Residue by residue: a minibinder against a DUF2442 domain protein

The residue that stands out on this target is a phenylalanine on a loop, with an aspartate on either side. It gives a binder something greasy to cover in charged surroundings. The target is the DUF2442 domain-containing protein from Sulfobacillus thermosulfidooxidans, and the binder is an 86-residue minibinder. Every structure here, and every gain, loss or tie, was computed; nothing was measured at the bench.

Target sequence: MIPTVVQVYAQQNYLIVQFDDGKIVRWDASALRQIGGVFTKLQDDRVFVEELTVLNGSVAWSRDFDPDHCIDLDPLRLYTEGEIINVTKEPDSE

Starting binder: NPPPELKRYRLIVTAELDGKTRTFRYNLLMTPEGDKFNLLDPESLDGGDPNDVWHRLEVIAPGRFRLTIGRVTFPDIKLSDFERLN

That phenylalanine is F65 of the target. In the starting model, binder residues L6, K36 and N38 rested against it. Nearby, binder R8 formed a salt bridge with target E50, and the side chain of N38 hydrogen-bonded to T53 and to the backbone of E50. The other half of the site is a set of target strands. There binder W54 covered V6, Q18, G22, I24 and P91, while L39, D41, P42 and N51 sat around Q7, Y9, Q11 and I16. Each trial below was compared with the template, meaning the best design up to that point.

Trial 1. The mutations were V13A + P32E + D52S. V13 (strand 1) and P32 (a loop) had no steady contact with the target. D52, in the loop before W54, paired with target T88 through backbone hydrogen bonds. Bottom line on V13A + P32E + D52S: improved binding, as predicted, so all three went into the template. The new S52 made only light contact with V87 and T88, and the pairing with T88 was gone. The contacts therefore don't explain the gain, and nothing here separates the three mutations.

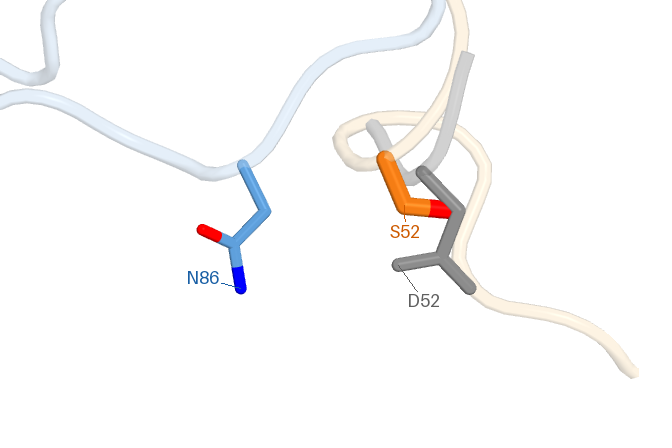
Close-up of D52S, with the old side chain in gray, the new one in orange and target residue N86 in blue. Each close-up shows one of several predicted models, with close polar atoms joined by dashes; the text counts only contacts that most of the models share.

Trial 2. D41S + P42Q + R71H changed three loop residues. D41 hydrogen-bonded to target Q11 and rested on it, P42 sat against Y9, and R71 lightly touched E90 and E94. Predicted binding of the binder after D41S + P42Q + R71H was worse than that of the template, which stayed as it was. S41 only grazed Y9, Q42 gained a hydrogen bond to Q7 while staying on Y9, and H71 touched nothing steadily. Binder N51 also lost its hydrogen bond to Q11 and its contact with I16. Serine is shorter than aspartate and uncharged, which may be why the hold on Q11 slipped.

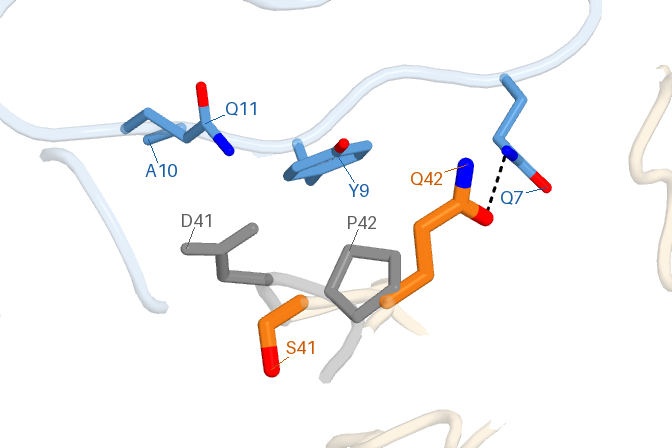
Close-up of D41S and P42Q, with target residues Q7, Y9, A10 and Q11.

Trial 3. R8K + F37I touched two strands. R8 held the salt bridge to target E50, and F37 hydrogen-bonded to T53 through its backbone. Introduce R8K + F37I and what you got was a large predicted decline in binding, so the template was kept. The model could not settle on how the two proteins would sit together, so there are no new contacts to read. Lysine keeps the positive charge, so loss of charge is not the answer; isoleucine does give up the aromatic ring, but the trial can't say which change mattered.

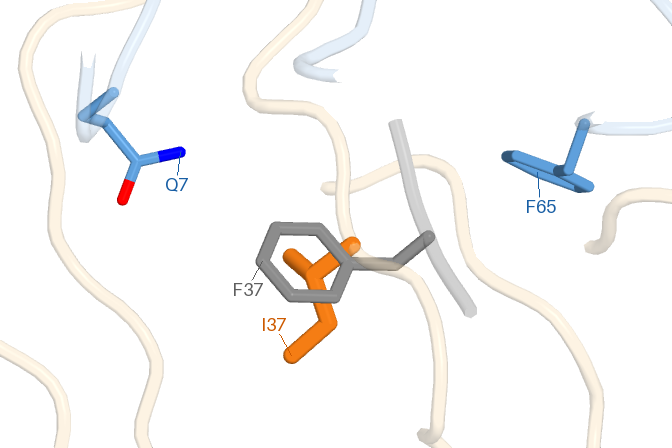
Close-up of F37I, the variant laid onto the earlier design's pose, with target residues Q7 and F65.

Trial 4. K36R + N38K came next. K36 lay against target F65. N38 touched L52 and F65, and its side chain hydrogen-bonded to T53 and to the backbone of E50. Here K36R + N38K was examined, and predicted binding to the target was strongly diminished by it. The template did not change. No reliable arrangement of the complex came out. A likely factor is that lysine, longer and charged, can't stand in for asparagine's compact amide.

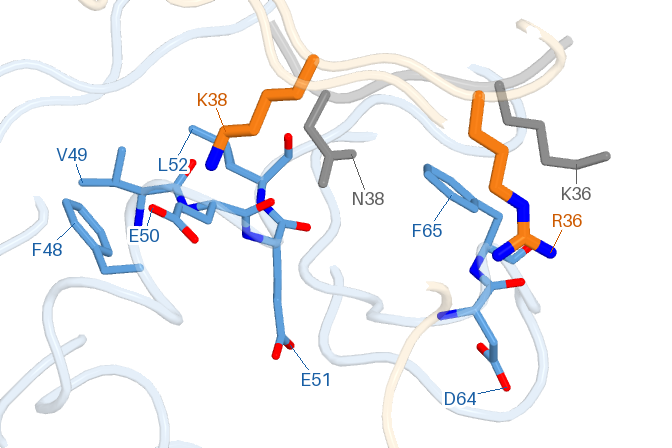
Close-up of N38K and K36R, the variant laid onto the earlier design's pose, with target residues F48, V49, E50, E51, L52, D64 and F65.

Trial 5. L39W + P42A altered two neighbors on the strand side of the site. L39 rested on target Q7 and P42 on Y9. Given L39W + P42A, the model expected much poorer binding, and the template stood. W39 reached both Q7 and Y9, while A42 made only slight contact with Y9. S52 and N51 each gained a backbone hydrogen bond to N86, but F37 lost its bond to T53 and D41 lost Q11 altogether. Tryptophan's bulk may have pushed neighboring residues out of place.

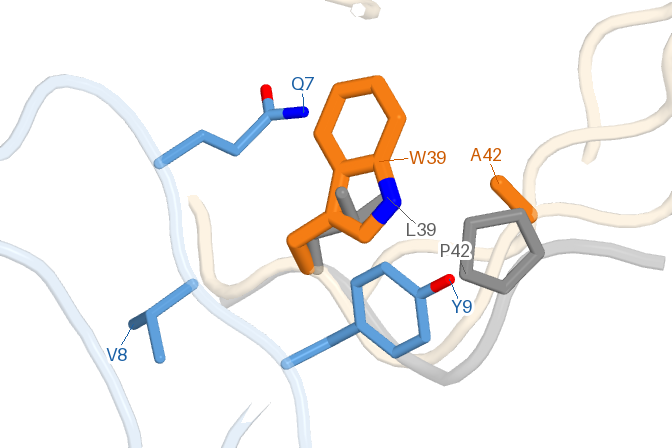
Close-up of L39W and P42A, with target residues Q7, V8 and Y9.

Trial 6. L29F + K36R + L39M replaced three residues that each touched the target: L29 on E50, K36 on F65 and L39 on Q7. Bottom line on L29F + K36R + L39M: far poorer binding by prediction, and no change to the template. All three new side chains kept the old partners. What went missing was the salt bridge between binder R8 and target E50. Since residue 29 also touches E50, the larger phenylalanine may have crowded the arginine.

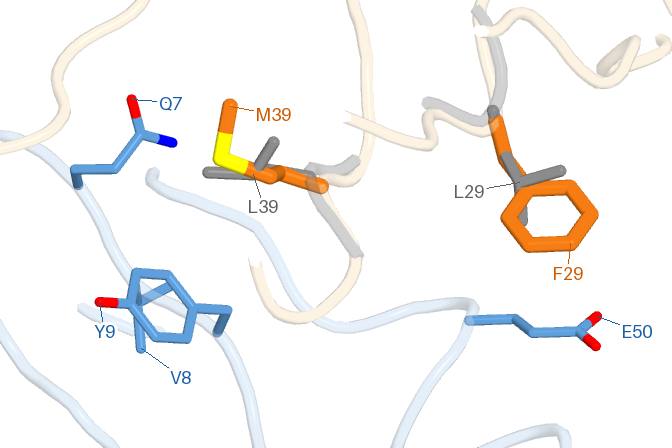
Close-up of L39M and L29F, with target residues Q7, V8, Y9 and E50.

Trial 7. P42Q + V53N sat on either side of the strand-facing patch. P42 rested on target Y9, whereas V53 had no steady contact. Modelled binding of the binder after P42Q + V53N was far worse than that of the template, which was retained. The predicted complex was too uncertain to interpret. Because V53 didn't touch the target, lost contact can't account for its part; trading a greasy residue for a polar one may have disturbed the binder itself.

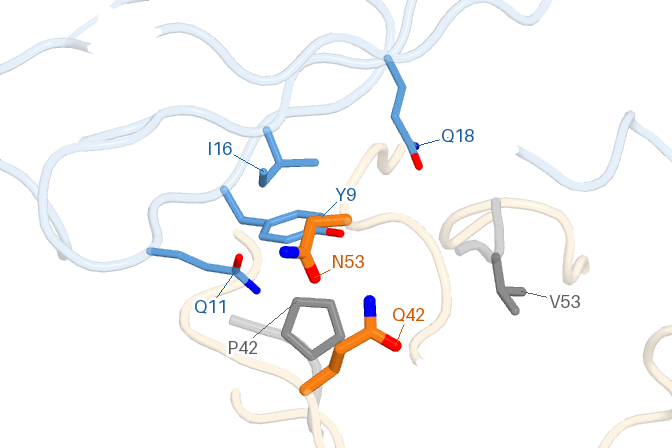
Close-up of V53N and P42Q, the variant laid onto the earlier design's pose, with target residues Y9, Q11, I16 and Q18.

Trial 8. D41T + H55L was the pair here. D41 hydrogen-bonded to target Q11 and lay against it; H55, on strand 4, bonded to Q18 through its backbone. Introduce D41T + H55L and what you got was a steep predicted drop in binding, leaving the template in place. No trustworthy pose emerged. Threonine is shorter than aspartate and lacks its charge, which could have weakened the contact with Q11. H55's bond came from its backbone, so the side-chain swap there has no obvious explanation.

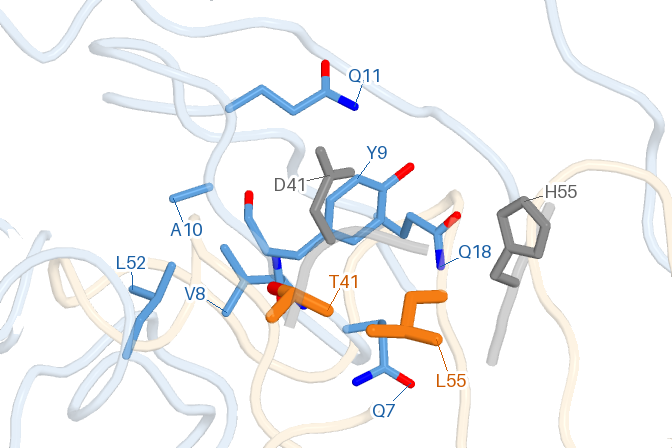
Close-up of D41T and H55L, the variant laid onto the earlier design's pose, with target residues Q7, V8, Y9, A10, Q11, Q18 and L52.

Trial 9. F37S + R56Y changed one residue on each of two strands. F37 made its backbone bond to target T53, and R56 lay on V6. Here F37S + R56Y was examined, and predicted binding was diminished by it, so the template held. Y56 covered V6 and Q7, but S37 only brushed T53 and its backbone bond was lost. The binder also moved: L6 came off F65, and N51 lost its bond to Y9. Serine is small and polar, so the loss of phenylalanine's bulk may have loosened that strand.

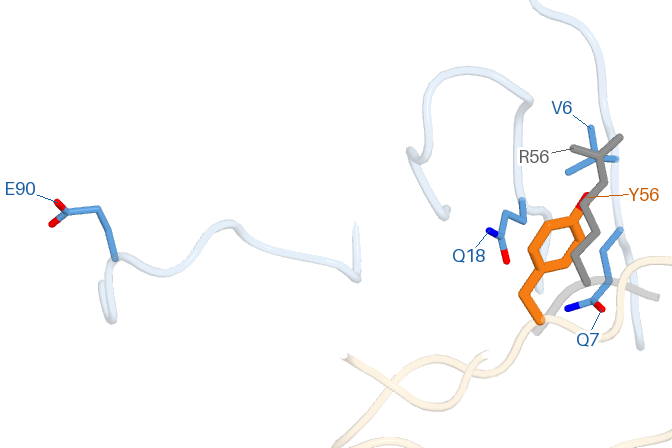
Close-up of R56Y, with target residues V6, Q7, Q18 and E90.

Trial 10. P42H + W54F involved the proline on target Y9 and the tryptophan that covered V6, Q18, G22 and I24. Given P42H + W54F, the model expected greatly diminished binding, and the template was unchanged. It gave no dependable placement of the binder. Phenylalanine is aromatic too, but smaller, so it probably can't cover as much of that patch.

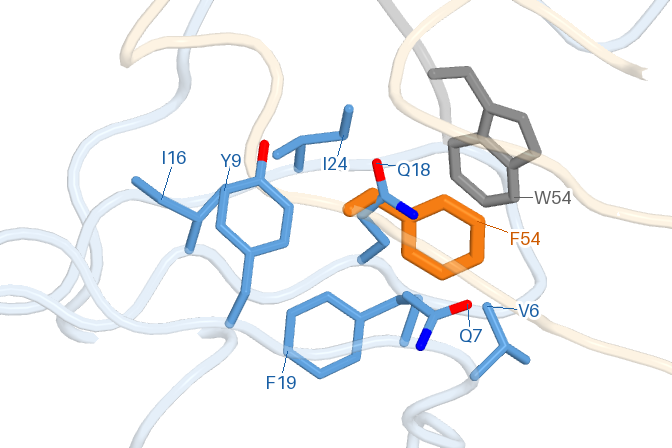
Close-up of W54F, the variant laid onto the earlier design's pose, with target residues V6, Q7, Y9, I16, Q18, F19 and I24.

Trial 11. L39I + R71L paired a subtle swap with a drastic one. L39 rested on target Q7, and R71 had only light contact with E90 and E94. Bottom line on L39I + R71L: improved binding, again a prediction, and both mutations joined the template. I39 stayed on Q7, while L71 settled against P91. S52 gained a backbone bond to N86 and W54 added T88, though N38 let go of L52. A nonpolar leucine plausibly suits a proline, but the two mutations weren't tested apart.

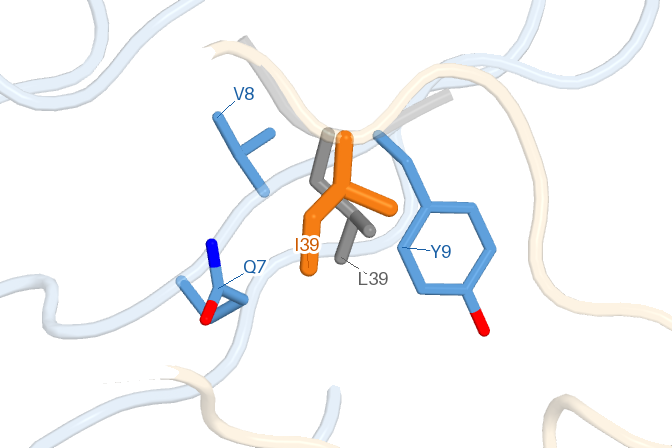
Close-up of L39I, with target residues Q7, V8 and Y9.

Trial 12. P4I + N51I + W54N hit three contact residues. P4 lay on target D64 and F65. N51 hydrogen-bonded to Y9 and Q11 and touched I16, and W54 covered V6, Q18, G22, I24 and T88. Expected binding of the binder after P4I + N51I + W54N was far worse than that of the template, which stayed. I4 kept its partners and added a backbone pairing with R63. I51 still touched Y9, Q11 and I16 but without hydrogen bonds, and N54 kept only I24. The binder shifted as well. Asparagine is much smaller than tryptophan, which fits the uncovered patch.

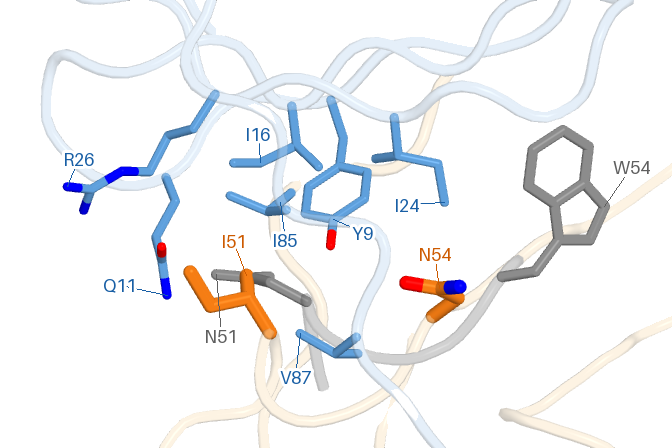
Close-up of W54N and N51I, with target residues Y9, Q11, I16, I24, R26, I85 and V87.

Trial 13. K36F + I39Y put an aromatic ring at two positions. K36 lay along target F65 and I39 on Q7. Introduce K36F + I39Y and what you got was a large predicted loss of binding; the template remained. The binder docked differently, with F36 touching nothing steadily and Y39 against A10 and V49. Tyrosine is much bulkier than isoleucine and may not fit the original spot beside Q7.

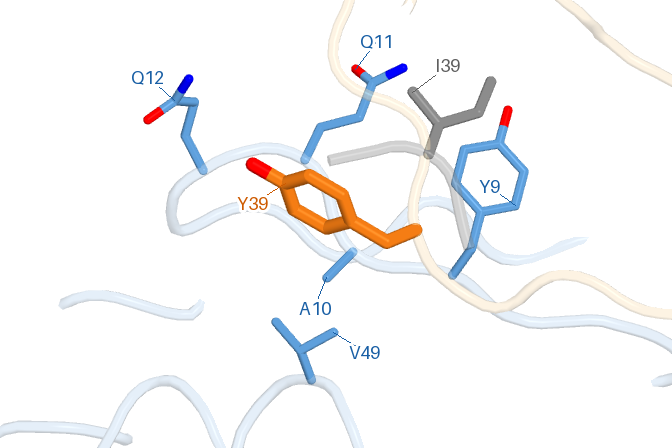
Close-up of I39Y, the old binder laid onto the new pose, with target residues Y9, A10, Q11, Q12 and V49.

Trial 14. P42L + L57M swapped the proline on target Y9 and a strand 4 leucine whose backbone bonded to Q7. Here P42L + L57M was examined, and predicted binding was severely reduced by it, so the template was not updated. The model was unsure where the binder would sit. Both new residues are nonpolar like the old ones, and the contacts offer no clear reason.

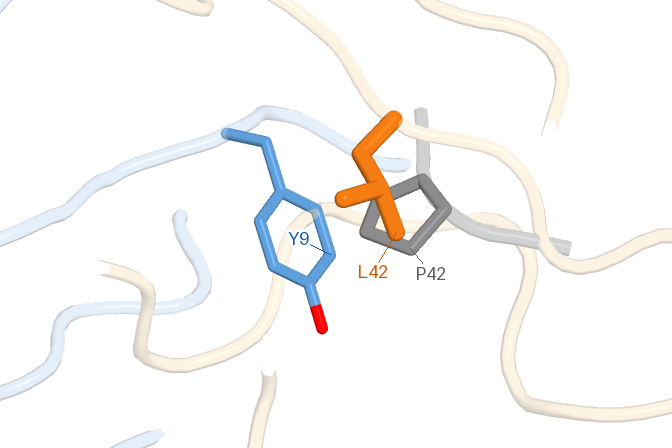
Close-up of P42L, the variant laid onto the earlier design's pose, with target residue Y9.

Trial 15. I39L + N51L + L71R combined a return to the starting residues at 39 and 71 with a new one at 51. I39 touched target Q7, L71 touched P91, and N51 hydrogen-bonded to Y9 and Q11 and rested on I16. Given I39L + N51L + L71R, the model expected binding to be far weaker, and the template was left alone. No convincing complex formed. Leucine's side chain can't hydrogen-bond, so losing N51's links to Y9 and Q11 is a reasonable suspect.

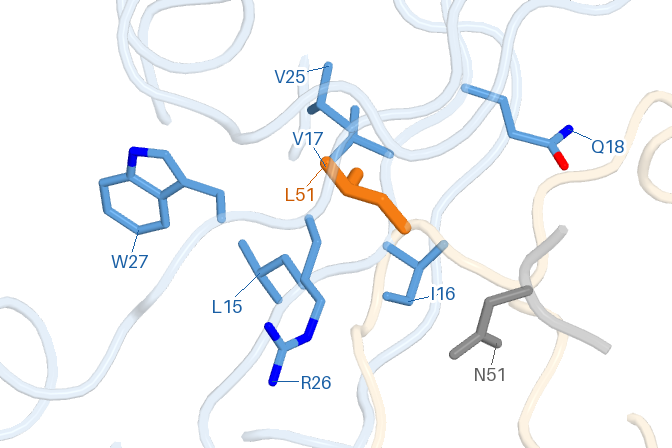
Close-up of N51L, the variant laid onto the earlier design's pose, with target residues L15, I16, V17, Q18, V25, R26 and W27.

Trial 16. I39L + D41Q worked on the Q7 and Q11 side of the site. I39 rested on target Q7, and D41 hydrogen-bonded to Q11. Bottom line on I39L + D41Q: improved binding, by prediction, and both mutations entered the template. L39 stayed on Q7, Q41 lay against both Y9 and Q11, and N38 gained contact with E50 and E51. Glutamine is longer than aspartate, which may help it span two residues.

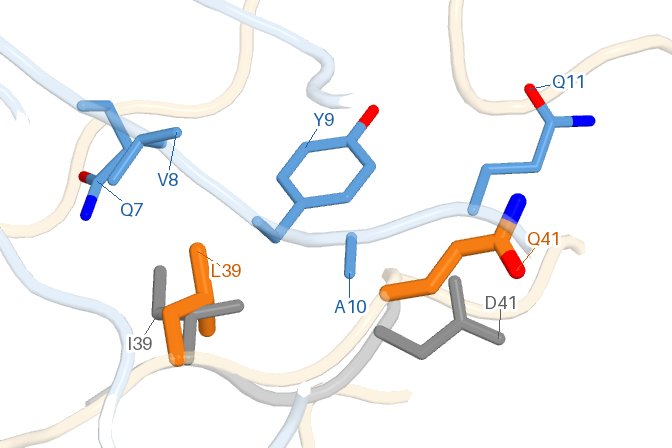
Close-up of I39L and D41Q, with target residues Q7, V8, Y9, A10 and Q11.

The design from trial 16 was the overall best, with predicted binding far better than the starting binder's. It differs from the start by V13A, P32E, D41Q, D52S and R71L; position 39 is leucine again.

Final binder: NPPPELKRYRLIATAELDGKTRTFRYNLLMTEEGDKFNLLQPESLDGGDPNSVWHRLEVIAPGRFRLTIGLVTFPDIKLSDFERLN

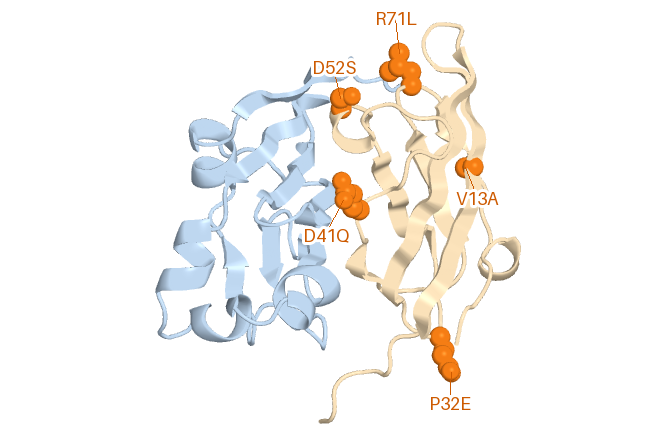
The whole final complex, target in pale blue and binder in pale orange, with the side chains that differ from the start as orange spheres.

So what does this target want? The predictions favor a large, flat aromatic at 54 to cover V6, Q18, G22, I24 and T88; both phenylalanine and asparagine went with large losses there, though always alongside other mutations. They favor asparagine at 51, where greasy replacements gave up the hydrogen bonds to Y9 and Q11, and asparagine at 38, beside E50, E51, L52 and F65. At 41, reach seems to matter: glutamine came with a gain, the shorter serine and threonine with losses. At 39, leucine and isoleucine both appeared in better designs, while tryptophan, tyrosine and methionine appeared only in much worse ones. Proline at 42, against Y9, is best left alone, since every replacement came in a losing combination. The same caution covers R8 opposite E50, K36 on F65, and F37 beside T53. Leucine at 71 came with a gain, but its contact with P91 isn't among those of the final model, so hold that lesson loosely. Above all, avoid shrinking the tryptophan, putting greasy side chains where N51 bonds, or forcing bulk in beside Q7.